Designing a minibinder against the UPF0102 protein A2887_03085

An arginine stands at the head of a short, greasy loop on this target, its positive charge right beside two phenylalanines, an isoleucine and a proline. The target is the UPF0102 protein A2887_03085, from Pseudomonadota, and the binder is a three-helix minibinder of 64 residues.

Target sequence: MHYNLRYKFGILAEKIAIIFLTIKGYKILEWRYKTHGGEVDIIAQKSHEIIFIEVKARKTKLLIEEVLRPQQIKRIKRAAEIFIAKNPRFHDCLWRFDFIEVGRFFIPKHHKNFIS

Starting binder sequence: DEELKKDKKKLKKFFKLFKELPDEATEEDEEDYADALLDILKKYRDNKEAFAEIKKLYEKFFEQ

Here is the predicted structure of the unmutated complex.
Amino acid sequence: MHYNLRYKFGILAEKIAIIFLTIKGYKILEWRYKTHGGEVDIIAQKSHEIIFIEVKARKTKLLIEEVLRPQQIKRIKRAAEIFIAKNPRFHDCLWRFDFIEVGRFFIPKHHKNFIS
Amino acid sequence: DEELKKDKKKLKKFFKLFKELPDEATEEDEEDYADALLDILKKYRDNKEAFAEIKKLYEKFFEQ
């Protein structure tokens, strides 16, 4: 039961993040982008920026440092490199790495530029 | 138009549930809302006026 709820809540949180981003004017390019070298939950575009976004459900009381461990950051960056390499039309775009916390369906918290 | 009115009414029903009776909202209600809103946003993505109405409705209930 608990494992199923956490899996379903993770997918739901990603859908809510996509809704939020879409309403804020982001164009969703990929959802659940996975490669051999890394993965990232959402890839979006706004203006000349390509944004790589991780999503976390707020039901866990984790600090942001505990949510995004160095190995996950490395995999997110690797996924970004692979995505841009496969999509030459974005080579002149700036990269941005964001984090979105999702709790109940009221307001996601969007943390921009959480990886420098 | 009439389809947009139906879609807005559907969303208002979910917003009312989550705002007024949050303890009665099930995980299934939340999934249905997310799927419905994603479908609605996709349906109207190229209709600036309809999209603006959906955005205004969303912001009224979730960003105040």
């Amino acid at each position: 039961m608990h494992y199923n709820l956490r899996y379903k809540f993770g997918i739901l949180a990603e859908k809510i993040a996509i809704i939020f981003l879409t309403i804020k004017g982001y164009k969703i390019l990929e959802w659940r982008y996975k490669t051999h070298g890394g993965e990232v939950d959402i890839i979006a575009q706004k203006s000349h920026e390509i944004i790589f976004i991780e999503v976390k459900a707020r039901k866990t009381k984790l600090l942001i440092e505990e949510v995004l461990r160095p190995q996950q950051i490395k995999r997110i960056k690797r996924a970004a490199e692979i995505f841009i390499a496969k999509n030459p039309r974005f080579h002149d775009c700036l990269w941005r790495f964001d984090f979105i916390e999702v709790g109940r369906f009221f307001i996601p918290k969007h943390h921009k530029n959480f990886i420098s | 138009d009439e389809e947009l009115k139906k879609d807005k009414k559907k969303l208002k029903k979910f917003f009312k549930l989550f705002k007024e009776l949050p303890d009665e909202a099930t995980e299934e209600d939340e999934e249905d809302y997310a799927d419905a809103l994603l479908d609605i946003l996709k349906k109207y993505r190229d209709n600036k006026e309809a999209f603006a109405e959906i955005k205004k409705l969303y912001e009224k209930f979730f960003e105040q």

That arginine is R104, followed by F105, F106, I107 and P108. Most of the remaining site is helical: F9, I11, L12, I16, I18, I19, F20, T22 and I23 give it a largely oily surface, with K8, K15 and K24 adding positive charge.

In the starting model, F18 on binder helix 1 covered F106. On helix 2, E30 formed a salt bridge with R104 and D35 another with K15, while L37, L38 and L41 lay along I18, I19, T22 and I23. Helix 3 added F51, K55 and Y58 around T22, I19 and I23, and E63 in the tail paired with K24.

The structures and binding changes here are all a computer model's predictions, not observations, and whether any of these designs really binds is unknown. Each variant was built on the working design, meaning the best so far, and compared with it.

The first variant carried E27W and A34V, both on binder helix 2. E27 had only grazed target residues L5, K8 and F9, while A34 rested on K15. The binder bearing this pair was predicted to underperform the working design by a wide margin, so neither substitution was kept. W27 reached L12 and F106, and V34 added L12, but the whole binder shifted. P22 lost its backbone hydrogen bond to R104, and Y58 lost I19. The added bulk may have pushed the binder out of place, though the pair can't show which residue was responsible.

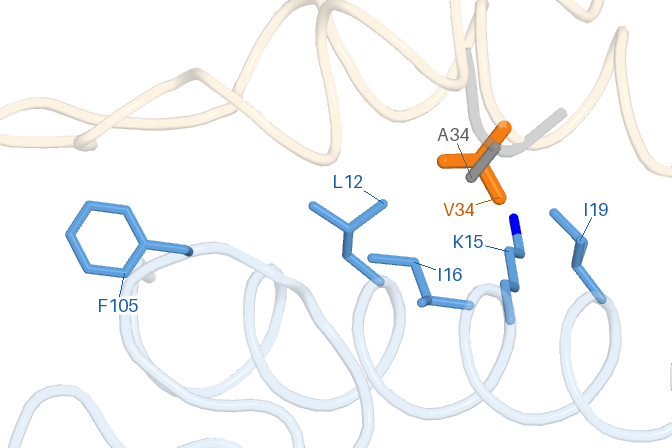
A34V in close-up with target residues L12, K15, I16, I19 and F105; the old side chain is gray, the new one orange and the target blue. Here and below, any dashes link polar atoms that lie close in one sampled model; a bond that most other predictions lack is treated as absent in the text.

Next came Y58F and E59Q on helix 3. Y58 had sat against I19 and I23, with E59 just brushing I23. With both installed, the binder was predicted to be an inferior one, and the working design stayed as it was. F58 kept both of its contacts and Q59 settled on I23, so the edited positions don't explain the drop. Elsewhere the binder moved: P22 again lost R104, L38 lost I18 and L41 lost T22.

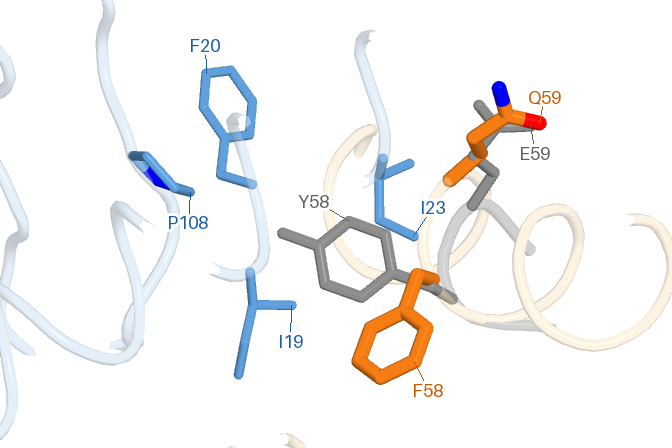
Y58F and E59Q in close-up, with target residues I19, F20, I23 and P108.

L37I was tried alone. L37, on helix 2, had packed against target I19. The binder was changed by this one substitution, and what followed for predicted binding was an enhancement, so I37 joined the working design. The new side chain touched the same I19. E27 gained a side-chain hydrogen bond to the backbone of F9, while P22 lost its bond to R104 and K55 lost I23. These contacts don't clearly explain the gain.

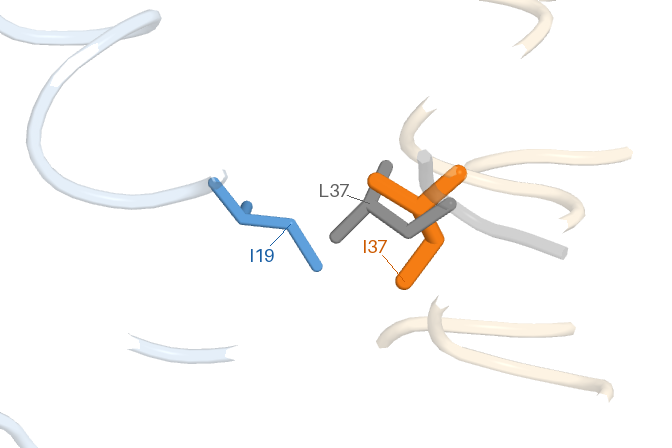
L37I in close-up beside target residue I19.

Another variant paired L41N on helix 2 with F51R on helix 3. L41 had covered I19, T22 and I23, and F51 had covered T22 and I23. The binder bearing them was predicted to fall far short of the working design, and both were dropped. N41 kept only I19, and R51 merely skimmed its old partners. The binder shifted, gaining contacts at R104 and F105 but losing the salt bridge from D35 to K15. Polar and charged side chains probably suit this oily patch poorly.

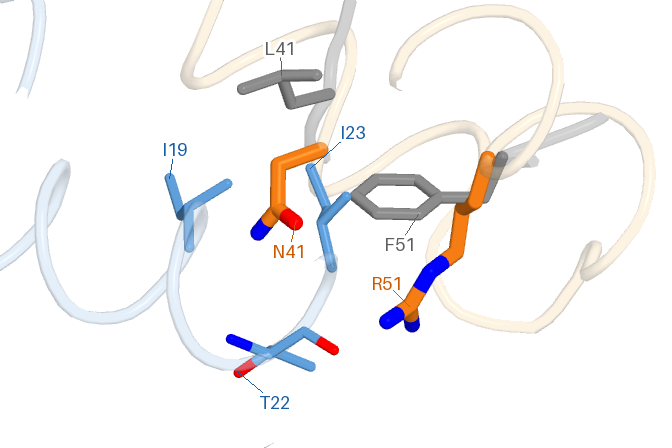
L41N and F51R in close-up near target residues I19, T22 and I23, with the old binder laid onto the new pose.

A34P and D35E, neighbors on helix 2, came next. A34 had rested on K15, and D35 had both packed against K15 and formed a salt bridge with it. With the two installed, the binder was predicted to be inferior, and the working design was unchanged. P34 touched L12 as well as K15, and E35 kept the salt bridge, but the binder shifted and E27 lost its bond to F9. Proline generally disrupts the middle of a helix, which may have contributed.

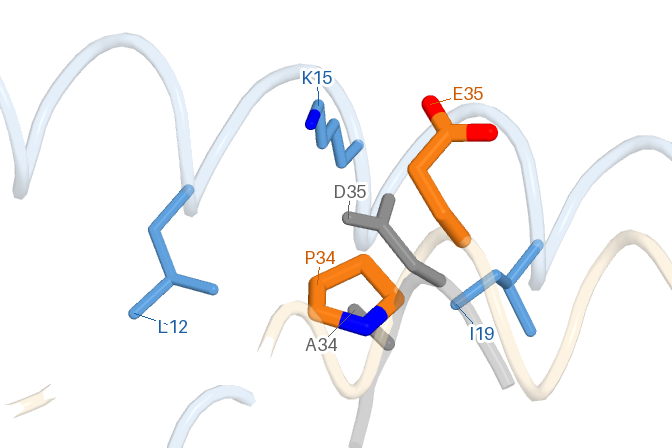
A34P and D35E in close-up, with target residues L12, K15 and I19.

The following variant combined K19R on helix 1 with T26A on helix 2. Neither original residue had a steady contact with the target. The binder was changed by both, and the predicted consequence for binding was an enhancement, so both were carried forward. A26 now packed against F9, while R19 came loosely near F105 and I107. E27 lost its hydrogen bond to F9. A small, nonpolar alanine plausibly suits the ring of F9, but the two substitutions were not separated.

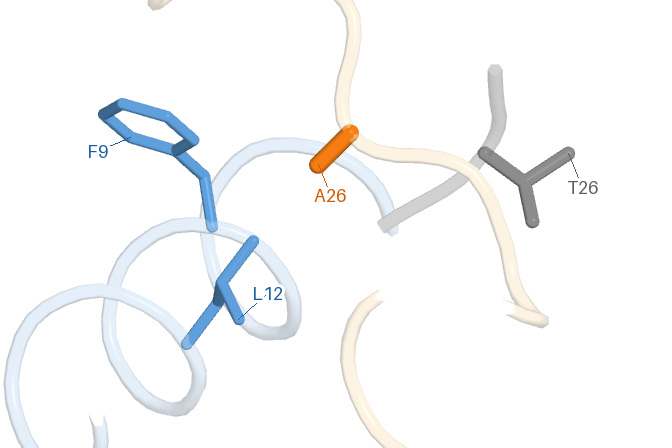
T26A in close-up with target residues F9 and L12, the old binder laid onto the new pose.

F18W on helix 1 was then joined with Y58L on helix 3. F18 had nestled among L12, I16 and F106, and Y58 against I19 and I23. The binder bearing this pair was predicted to underperform the working design badly, and neither was retained. W18 gave up F106 for R104, and D23 formed a salt bridge with the same arginine. At the other end, L58 lost I19, F51 lost T22 and I23, and E63 lost K24. The gains around R104 apparently did not make up for those losses.

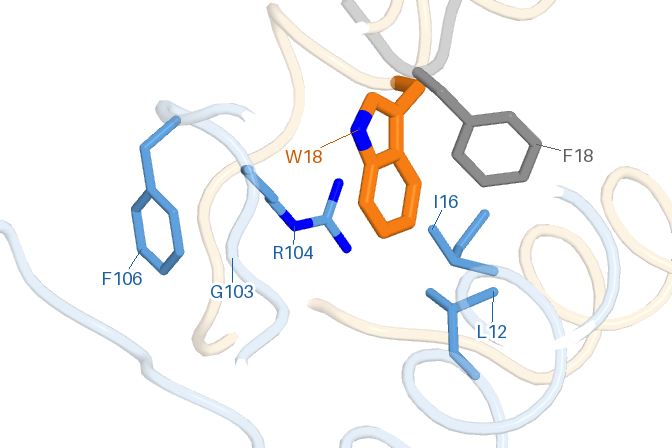
F18W in close-up, with target residues L12, I16, G103, R104 and F106.

R19W and L38E were also tried together. R19, on helix 1, had only skirted F105 and I107, whereas L38, on helix 2, had packed on K15, I18 and I19. With these in place, the binder was predicted to be far inferior, and the working design stood. The model could not settle on a reliable placement, so no new contacts can be read. Setting a negative charge against I18 and I19 is a plausible cause, but R19W may share the blame.

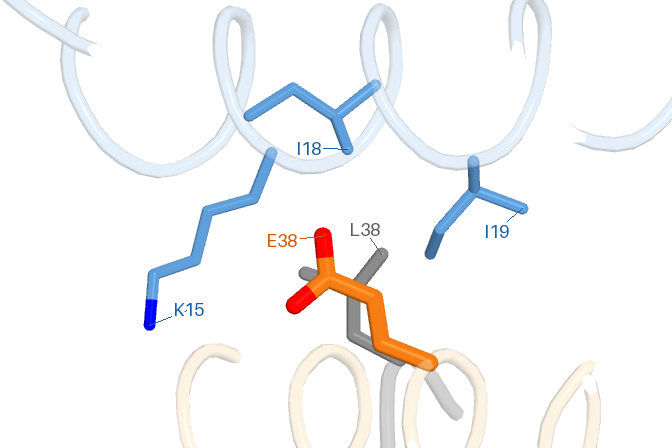
L38E in close-up, with target residues K15, I18 and I19.

D35E returned, this time with Y58F. D35 had packed on K15 and paired with its charge; Y58 had held I19 and I23. The binder was changed by both, and what followed for predicted binding was a large impairment, so they were set aside. E35 kept the salt bridge but lost the packing, while F58 kept both isoleucines. F62 gained F20 and P108, and E63 lost its salt bridge with K24. That lost charge pair may have mattered, but the contacts don't account for so large a drop.

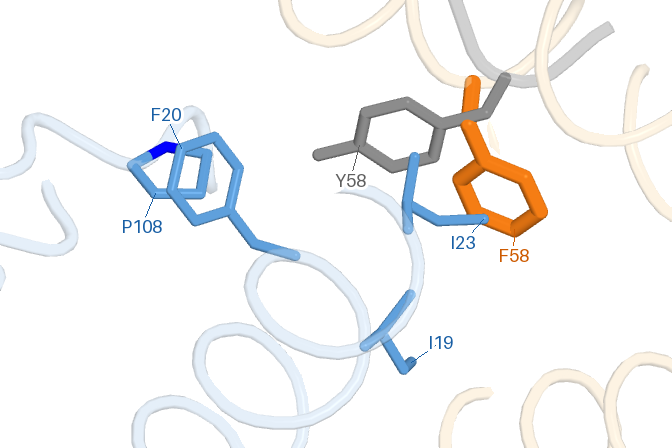
Y58F in close-up, with target residues I19, F20, I23 and P108.

D23N and F51L came next. D23, early in helix 2, had lain against R104, and F51, on helix 3, against T22 and I23. The binder bearing them was predicted to underperform the working design, which remained in place. N23 only grazed R104 and F105, and L51 had no lasting contact. L41 and K55 picked up I23, but Y58 lost I19. Asparagine has no negative charge to offer R104, and that may be part of the cost.

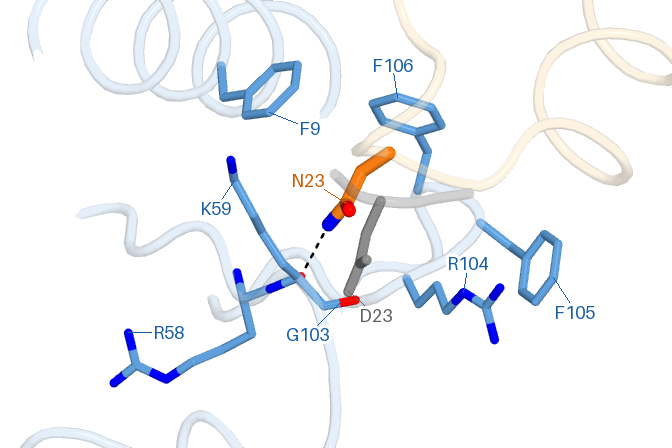
D23N in close-up, with target residues F9, R58, K59, G103, R104, F105 and F106.

Two neighbors on helix 1 changed together in F18L and R19D. F18 had packed on L12, I16 and F106, with R19 loosely near F105 and I107. With both installed, the binder was predicted to be far inferior, and neither was adopted. L18 lost L12, D19 kept only a glancing touch on F105, and Y58 lost I19. New contacts from F14, L41 and F62 did not compensate. Leucine, smaller and without a ring, may simply cover less here.

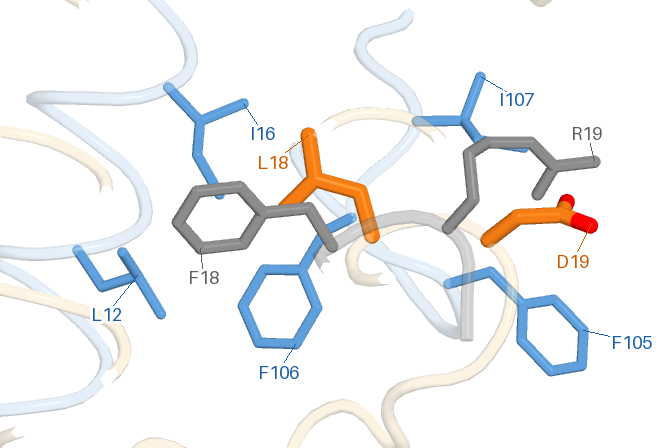
F18L and R19D in close-up, with target residues L12, I16, F105, F106 and I107.

E28G and E30G replaced two glutamates on helix 2. E28 had hovered near K8, and E30 had packed against L12. The binder was changed by both, and the predicted result for binding was an enhancement, so both glycines entered the working design. They made only slight contact themselves. Elsewhere, R19 formed a side-chain hydrogen bond to the backbone of F105, P22 packed on F105, and D23 formed a salt bridge with R104. Glycine usually loosens a helix, so the benefit is not obvious; removing a charge from beside oily L12 may have helped.

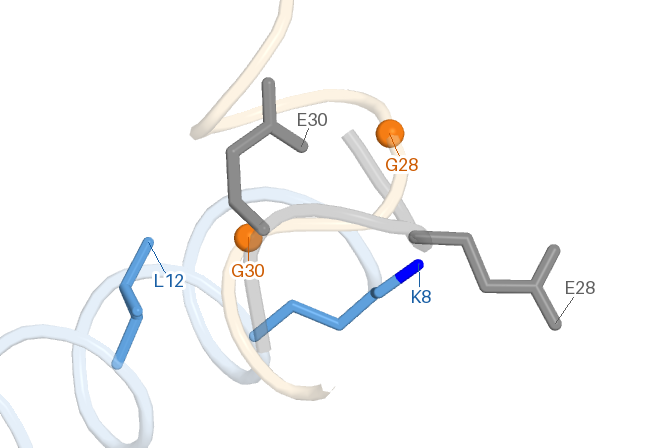
E30G and E28G in close-up, with target residues K8 and L12.

E31N on helix 2 was paired with K55R on helix 3. E31 had packed on I11 and L12 and formed a salt bridge with K15; K55 had packed on I23. The binder bearing both was predicted to perform about like the working design, which was kept. N31 hydrogen-bonded to K15 and to the backbone of K8, and R55 added a side-chain bond to the backbone of I23. These new bonds may have offset the lost salt bridge.

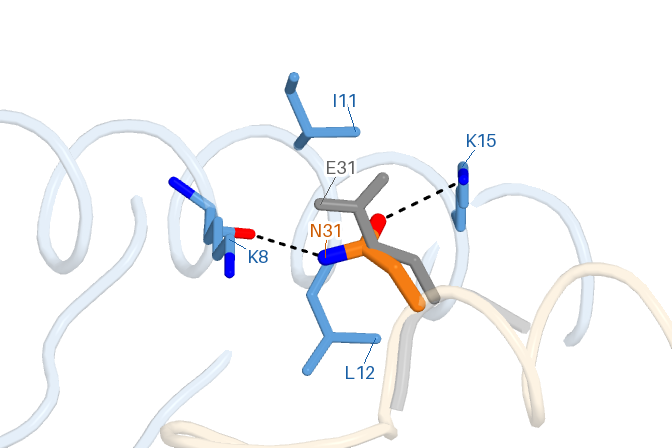
E31N in close-up, with target residues K8, I11, L12 and K15.

A25Q and A26P altered adjacent alanines on helix 2. A25 had sat on F106 and A26 on F9. With the pair installed, the binder was predicted to be inferior, and the alanines stayed. Neither new residue held a steady contact, R19 lost both F105 and I107, and P22 lost F105. Small, nonpolar side chains probably fit against these rings better than a longer polar one or a proline.

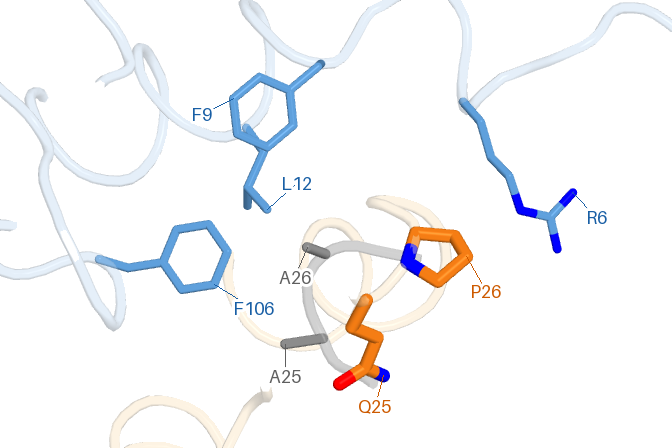
A26P and A25Q in close-up, with target residues R6, F9, L12 and F106.

E31L changed the same glutamate by itself, replacing its packing on I11 and L12 and its salt bridge with K15. The binder was changed by this substitution with no clear net effect on predicted binding, and E31 was retained. L31 spread over K8, I11, L12 and K15, and this oily contact may have made up for the lost charge pair.

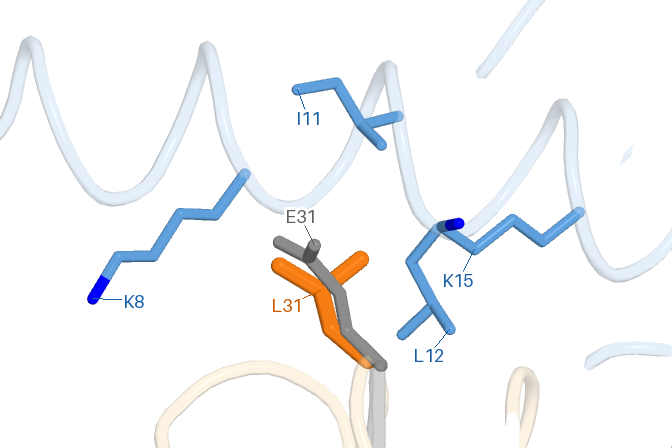
E31L in close-up, with target residues K8, I11, L12 and K15.

F18L appeared again, now with L41H on helix 2. F18 had covered L12, I16 and F106, and L41 had covered I19, T22 and I23. The binder bearing both was predicted to underperform the working design by a wide margin, and neither was kept. L18 only grazed its three partners, and H41 held just T22. R19 and P22 also lost their contacts on the loop. Both changes reduced oily contact, the likeliest reason for the drop.

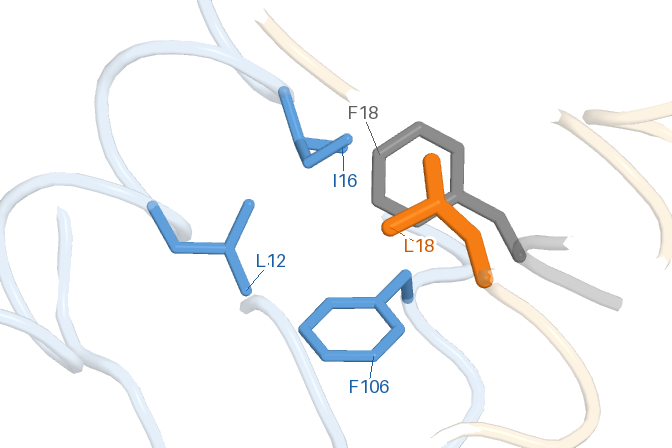
F18L in close-up, with target residues L12, I16 and F106.

The best design overall was therefore the one carrying L37I, K19R, T26A, E28G and E30G, predicted to be far better than the start.

Final binder sequence: DEELKKDKKKLKKFFKLFRELPDEAAEGDGEDYADAILDILKKYRDNKEAFAEIKKLYEKFFEQ

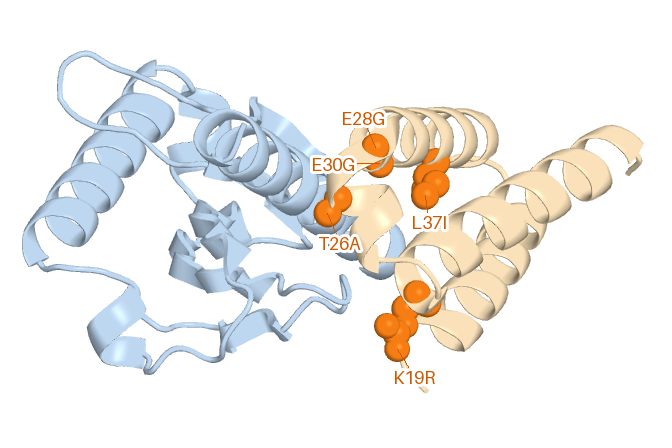
The whole final complex, with the target pale blue, the binder pale orange and the side chains that differ from the start shown as orange spheres.

What does this target want from a binder? The predictions favor a broad oily face with a few well-placed charges. F18 is best left as phenylalanine over L12, I16 and F106; leucine and tryptophan both accompanied large losses, though always beside another change. L38, L41 and F51 should stay nonpolar against the isoleucines and T22, and F51L suggests that size may matter too. Y58 is best kept, even though phenylalanine preserved its main contacts. I37 is the one gain isolated to a single substitution.

Near the loop, the predictions favor small alanines at 25 and 26, facing F106 and F9, an arginine at 19 reaching F105 and I107, and an aspartate at 23 for R104. D35 suits K15, and glutamate there fared poorly in both pairs that included it. Position 31 is more forgiving: glutamate, leucine and, alongside K55R, asparagine came out about equal. Glycines at 28 and 30 helped as a pair.

The things to avoid are polar or charged side chains against the isoleucine patch, proline within helix 2, and extra bulk at A34. Most of these warnings come from paired changes, so they are best treated as leanings, not rules.